# Fitting a minibinder to a NIPSNAP domain-containing protein

The starting design is a helical minibinder of 72 residues. It rests its first and third helices, a loop and the beginning of its fourth helix against a loop-rich patch on a NIPSNAP domain-containing protein from Bacteroidota. All structures and binding effects here are computed rather than measured, and they may be mistaken.

Target sequence: MFIERNVFYLKFGASRAAIQLWKDYLSAAHEFDDQIQARLLTDLSGTGYVLVLELTYPTYAELEPSRCRLTQLPSWREFYQKFIPLCERSERTLYKTEVAY

Starting binder sequence: SSSEARERAYLHLFDALLNIGDEEEIRRLVRAIARRNPEAGRALKAFSERYLRESDDEEGRGYARAILEELS

Structure prediction before any mutation:
């Protein structure tokens, strides 16, 4: 089990819009493929205007961009083009789940 | 710094208020906060003014206006 954590640092005033764009996209993506496991988080303390997307993958092979379930919808590109201007920068980190209860 | 940490705390307070999504509750809380902590009131005013300048989020702009009205 692997986790991809995408940390997006948003422009001031962009948080509500960014959250809504992701909620709408993730809802559509999940209806298309119910095996997509996504978690969208915002910070309650720290820097401010931080949006985290965590994706869970059962195998390492699913981390390949061409095999990514999240981006398979035709609407991905249009959505992402609306989302990216709301960001100042982002970081992507991959984790291996060693144990979960 | 402690000044930066305090400003970040006020930013999170501002965002929490906007995310309540209920104008009447936001107005009530803002009154209580500003009465108890004038510095927080000034920060909420500044963030609300900035939100109106920089954000295209119409619903959030409405809450920011409500905050400014309560702090006037």
């Amino acid at each position: 089990m692997f986790i991809e954590r995408n940390v997006f640092y948003l422009k001031f005033g962009a948080s509500r819009a960014a959250i809504q764009l992701w909620k709408d996209y993730l809802s559509a993506a999940h209806e298309f493929d119910d095996q997509i496991q996504a978690r969208l988080l915002t910070d309650l303390s720290g820097t401010g205007y931080v949006l985290v997307l965590e994706l869970t993958y059962p195998t390492y092979a699913e981390l390949e961009p061409s095999r990514c379930r999240l981006t398979q919808l035709p609407s991905w590109r249009e959505f992402y083009q609306k989302f990216i201007p709301l960001c100042e920068r982002s970081e992507r980190t991959l984790y291996k789940t060693e144990v979960a209860y | 710094s402690s000044s930066e940490a305090r400003e970040r705390a006020y930013l999170h307070l501002f965002d929490a208020l906007l995310n309540i999504g209920d104008e009447e509750e936001i107005r009530r809380l803002v009154r209580a906060i500003a009465r108890r902590n004038p510095e927080a009131g000034r920060a909420l005013k500044a963030f609300s003014e900035r939100y109106l300048r920089e954000s295209d989020d119409e619903e959030g702009r409405g809450y920011a206006r409500a905050i400014l009205e309560e702090l006037s």

On binder helix 1, L11, H12 and D15 meet the target loop running from D43 to Y49. On helix 3, F47, R50, Y51 and E54 gather around target F12, which L11 also reaches, while S55 in the following loop hydrogen bonds to the backbone of target G13. Nearby, target R16 projects from a helix toward binder L18, D57 and E59. From here on, residues belong to the binder unless marked as the target's.

## Helix 1 and the rim of the interface

Q: In trial 1, what do N19W and D57H do to the starting design?

A: Predicted affinity is much lower. In the starting design, N19 only grazes target R16, whereas D57 lies against it and forms a salt bridge. Histidine gives up the negative charge and tryptophan adds bulk beside the same arginine, so either could be responsible. The variant cannot be placed reliably on the target, leaving its contacts unknown.

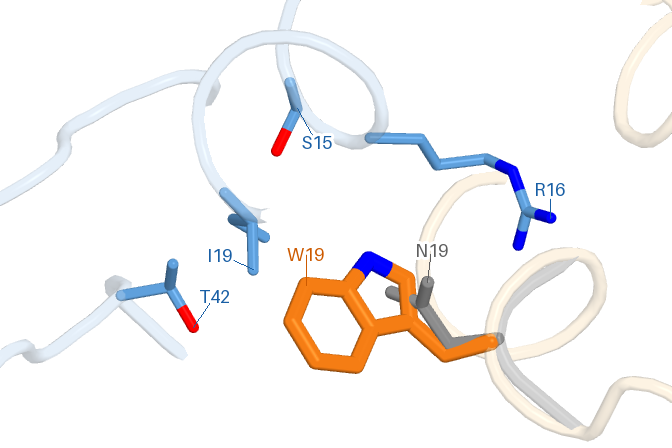
N19W is laid onto the earlier design's pose, with the old side chain gray, the new one orange, and target S15, R16, I19 and T42 blue. Throughout, dashed lines are the polar contacts of just the one model drawn; the text counts only contacts that most of the models share.

Q: Trial 2 pairs R8P with G60A. How does the complex respond?

A: The pair is predicted to destabilize it. R8 lightly brushes target G46 and T47, and G60 on helix 4 is just within reach of target R16. The variant's position is uncertain, and such faint contacts explain little. Proline may disturb helix 1, since it lacks the backbone NH used in helical hydrogen bonds.

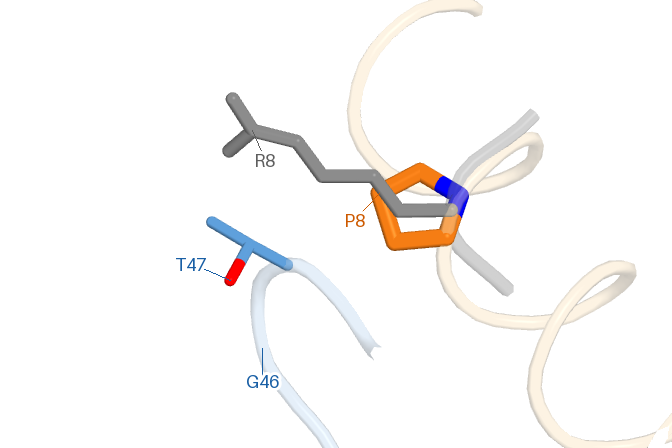
R8P is shown beside target G46 and T47.

Q: What happens in trial 3, with H12M alone?

A: This replacement is predicted to weaken binding greatly. H12 lies along target D43, L44 and S45 and hydrogen bonds to the backbone of target G46. With methionine, no dependable binding arrangement emerges. The loop probably suits a flat, polar ring that can donate a hydrogen bond, which methionine's side chain cannot do.

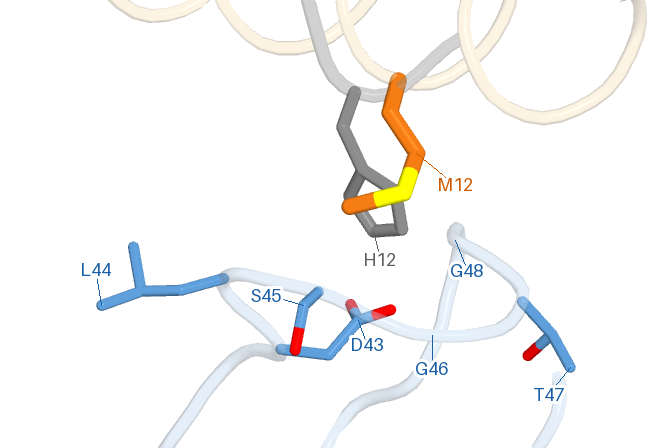
H12M appears against the target loop from D43 to G48.

## Around target F12 and R16

Q: Trial 4 makes F47I on helix 3 and E59D on helix 4. What follows?

A: The combination is computed to be strongly unfavorable. F47 leans on target F12, and E59 forms a salt bridge with target R16. Isoleucine stays hydrophobic but has no ring, and aspartate stays acidic but is shorter. Shape or reach may therefore matter, although the variant has no trustworthy pose in which to check.

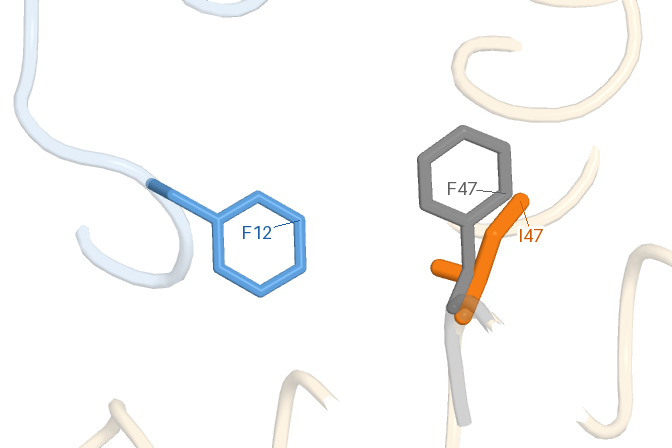
F47I is drawn with target F12.

Q: How do L18M and E59R fare in trial 5?

A: They are predicted to be damaging. L18 hydrogen bonds to target R16 through its backbone, which methionine could in principle do too. E59R puts a positive charge where an acid pairs with that arginine. Repulsion is a plausible cause, but the new contacts are unresolved.

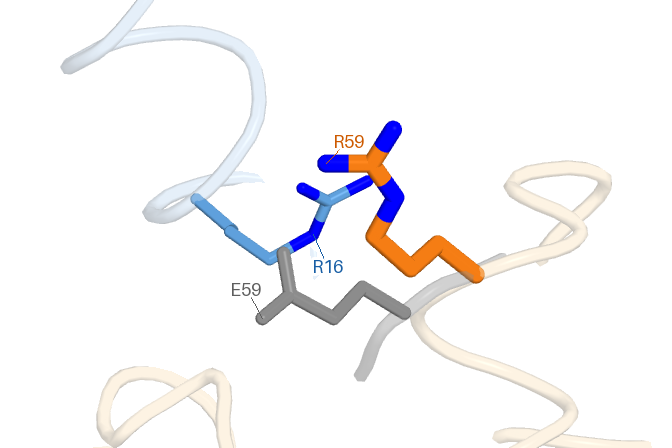
E59R is shown near target R16.

Q: Trial 6 combines N19F and F47H. Where does predicted affinity go?

A: It is far lower. Phenylalanine replaces a small amide at the fringe of target R16, and a more polar ring replaces the one touching target F12. The binder's placement becomes unclear. Both replacements of F47 so far accompany large losses, suggesting a preference for phenylalanine, though neither is tested alone.

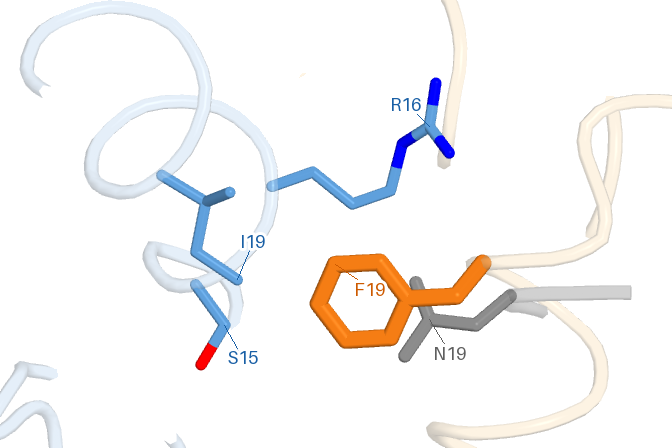
N19F appears with target S15, R16 and I19.

Q: Trial 7 changes two loop residues, with G21D and D57E. What is the effect?

A: The pair is predicted to strengthen binding, and this variant becomes the current lead. G21 has no lasting contact with the target, but D21 forms a salt bridge with target R16. E57 keeps the salt bridge and close contact that D57 makes with that arginine, and also reaches target A17. L18 and Y63 now settle against target R16 as well.

Arginine's charged end can engage acids from several directions, so a fuller enclosure probably explains the gain. The credit belongs to the pair, and both replacements carry forward.

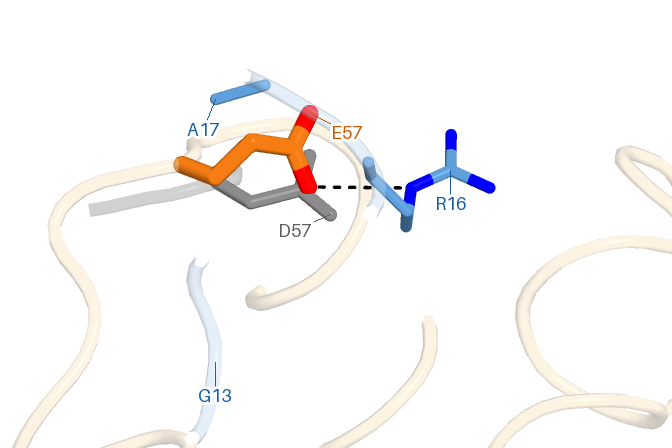
D57E is shown with target G13, R16 and A17.

## The aromatic patch at target F12 and Y49

Q: What do D15T and Y51E do to the current lead in trial 8?

A: They are predicted to destabilize the complex severely. D15 touches target Y49 and hydrogen bonds to it. Y51 covers target F12 and G13 and, in the current lead, hydrogen bonds to that glycine's backbone. No reliable pose remains. Glutamate is probably a poor substitute for a ring on this surface, and branched threonine may fit helix 1 badly.

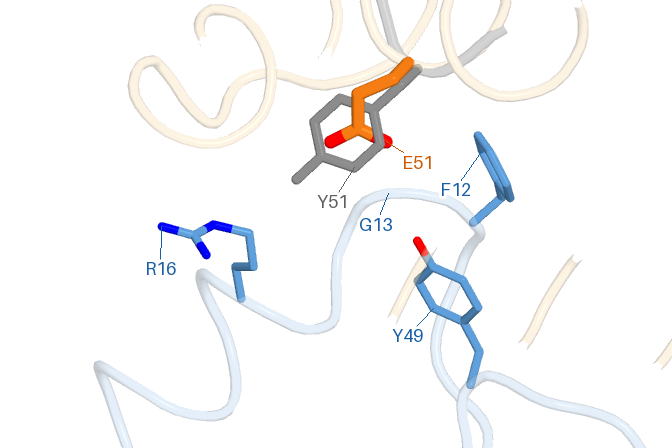
Y51E is overlaid on the earlier design's pose, among target F12, G13, R16 and Y49.

Q: Trial 9 introduces L11F and G60K. How are they received?

A: Together they are computed to be highly unfavorable. L11 nestles against target F12 and Y49, where phenylalanine may be too bulky. G60 sits at the edge of target R16, where lysine would add both size and a like charge. Both explanations are tentative because the variant's placement is uncertain.

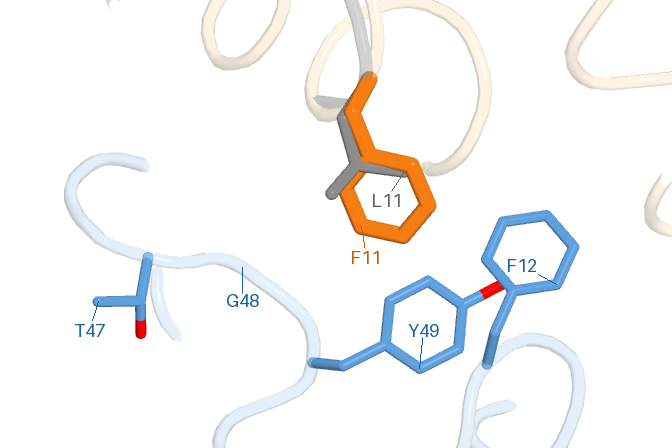
L11F is superimposed on the earlier design's pose, near target F12, T47, G48 and Y49.

Q: What comes of R50E and Y63H in trial 10?

A: Predicted affinity is lower. E50 still rests on target F12, as R50 does, but H63 only skims target R16, which Y63 contacts fully. The salt bridge from D21 to that arginine disappears, while N19 gains a hydrogen bond to it. A looser enclosure of the arginine may be the cost, though the charge reversal at position 50 could contribute.

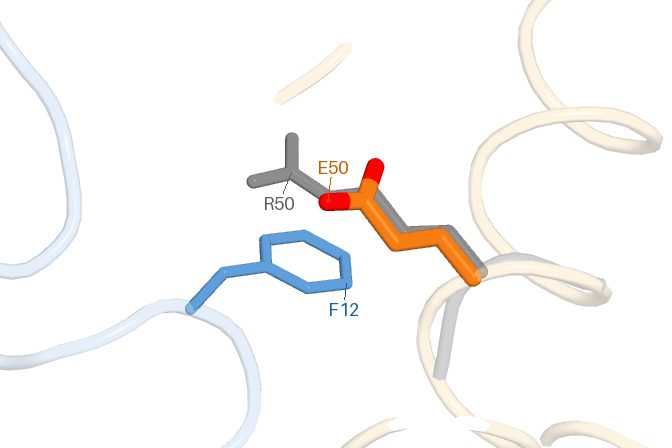
R50E is drawn beside target F12.

## Along helix 1

Q: Trial 11 brings R8N together with Y63M. What is the result?

A: The pair is predicted to be tolerated, with affinity about unchanged, and the current lead stays. N8 contacts target G46, whereas R8 contacts target T47. M63 does not keep tyrosine's hold on target R16, and L11 slips away from target F12. Meanwhile, H12 switches its hydrogen bond from target G46 to target D43, and N19 gains one to target R16. These gains and losses may roughly cancel.

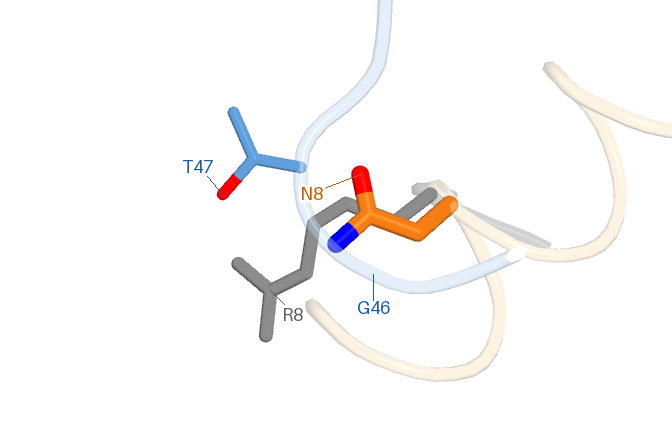
R8N appears next to target G46 and T47.

Q: How does the design respond to E7R and F14Y in trial 12?

A: The replacements are computed to be favorable, and both enter the current lead. Neither E7 nor R7 touches the target consistently, and Y14 loses even the faint contact that F14 has with target F12. The contacts do not explain this gain. An effect on the binder's charge or fold is possible.

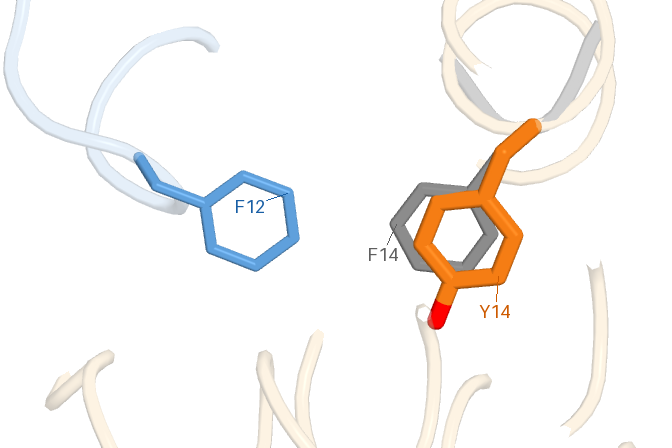
F14Y is shown with target F12.

Q: Trial 13 tests H12S and N19W. What happens to binding?

A: It is predicted to weaken sharply. Serine is probably too short to reproduce histidine's fit along target D43 to G46, and tryptophan may crowd target R16. The variant has no well-defined pose. The result agrees with H12M, but every trial with an aromatic residue at position 19 also does badly, so the blame cannot be assigned.

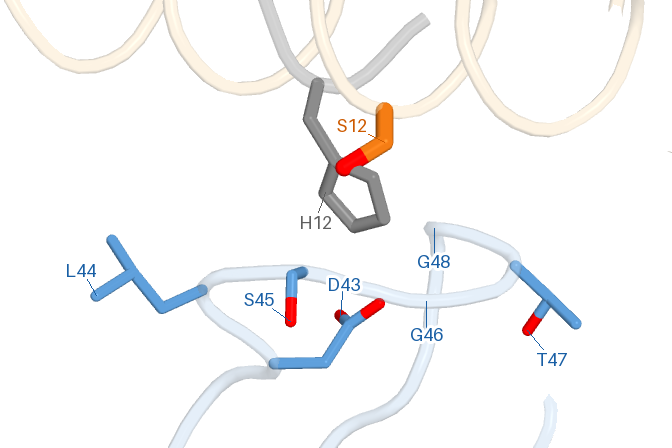
H12S is drawn against target residues D43 to G48.

Q: What does the single replacement D15N do in trial 14?

A: It is predicted to be advantageous and joins the current lead. Although D15 hydrogen bonds to target Y49 in the starting design, by this stage it only brushes target S15 and Y49. N15 restores both the hydrogen bond and close contact with that tyrosine, while L11 loses its contact with target F12. A neutral amide can donate as well as accept hydrogen bonds and is easier to bury than a carboxylate, which may suit this spot beside an aromatic ring.

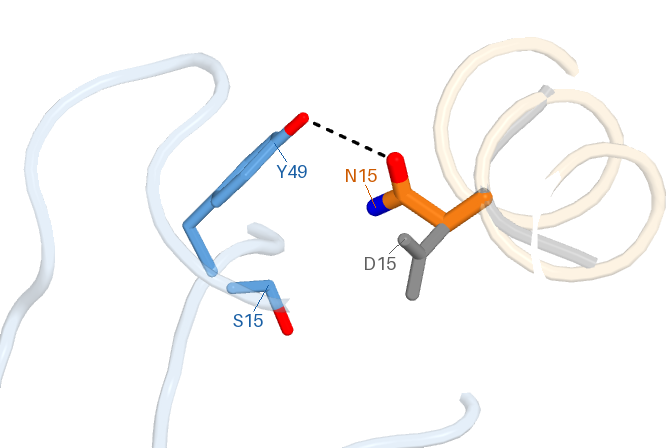
D15N appears with target S15 and Y49.

## Helices 3 and 4

Q: Trial 15 makes R50S and E59Y. How does it compare with the current lead?

A: Its predicted affinity is much lower. The long R50 side chain lies against target F12, which serine may not reach, and tyrosine cannot replace the salt bridge between E59 and target R16. Either loss could matter, and the variant's own contacts cannot be established.

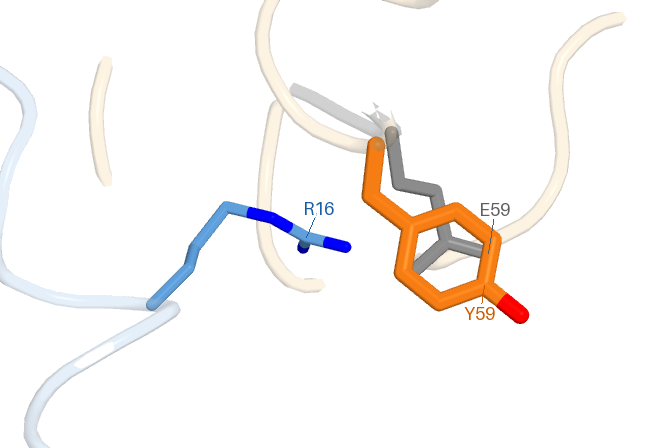
E59Y is laid onto the earlier design's pose beside target R16.

Q: In trial 16, what is the effect of Y51N and E59N?

A: They are predicted to be very damaging. One asparagine removes the ring that covers target F12 and G13, along with its hydrogen-bonding hydroxyl. The other removes a negative charge beside target R16. No convincing pose is found, perhaps because neighboring parts of the interface are disturbed together.

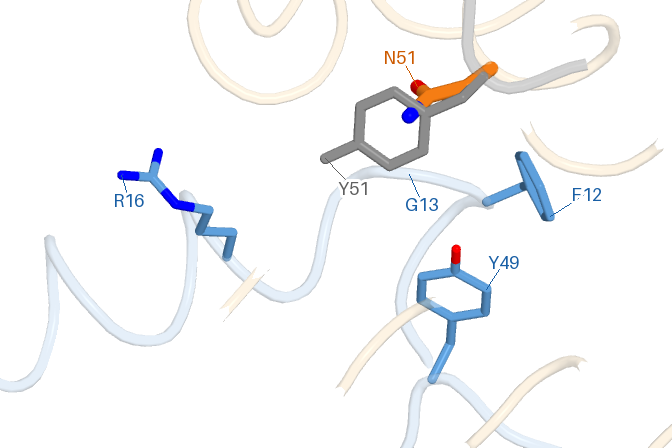
Y51N is shown among target F12, G13, R16 and Y49.

## The whole interface

The best design comes from trial 14 and carries E7R, F14Y, D15N, G21D and D57E. Its predicted affinity is much higher than that of the starting design, and its interface is modelled with confidence.

Final binder sequence: SSSEARRRAYLHLYNALLNIDDEEEIRRLVRAIARRNPEAGRALKAFSERYLRESDEEEGRGYARAILEELS

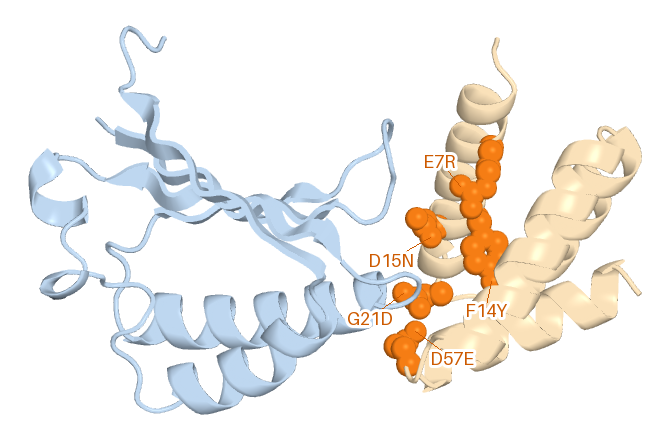
The final complex shows the target in pale blue and the binder in pale orange, with side chains that differ from the start as orange spheres.

The predictions favor a binder that surrounds target R16 with acids, namely D21, E57 and E59, supported by L18 and Y63. Y63 appears negotiable, since methionine is tolerated there alongside R8N. Along the target loop from D43 to Y49, they favor histidine at position 12 and a neutral amide at position 15, the only preferences isolated by single replacements, with leucine at position 11 beside target Y49. Around target F12 and G13, they favor keeping the aromatic F47 and Y51, flanked by the long side chains of R50 and E54 and the hydrogen-bonding S55. R7 and Y14 are favored as a pair without holding the target directly.

The predictions argue against replacing H12. On the weaker evidence of paired replacements, they also discourage shortening, neutralizing or reversing the acid at position 59, and giving up F47, R50 or Y51. The same caution applies to aromatic bulk at positions 11 and 19, larger residues in place of G60, and proline within helix 1.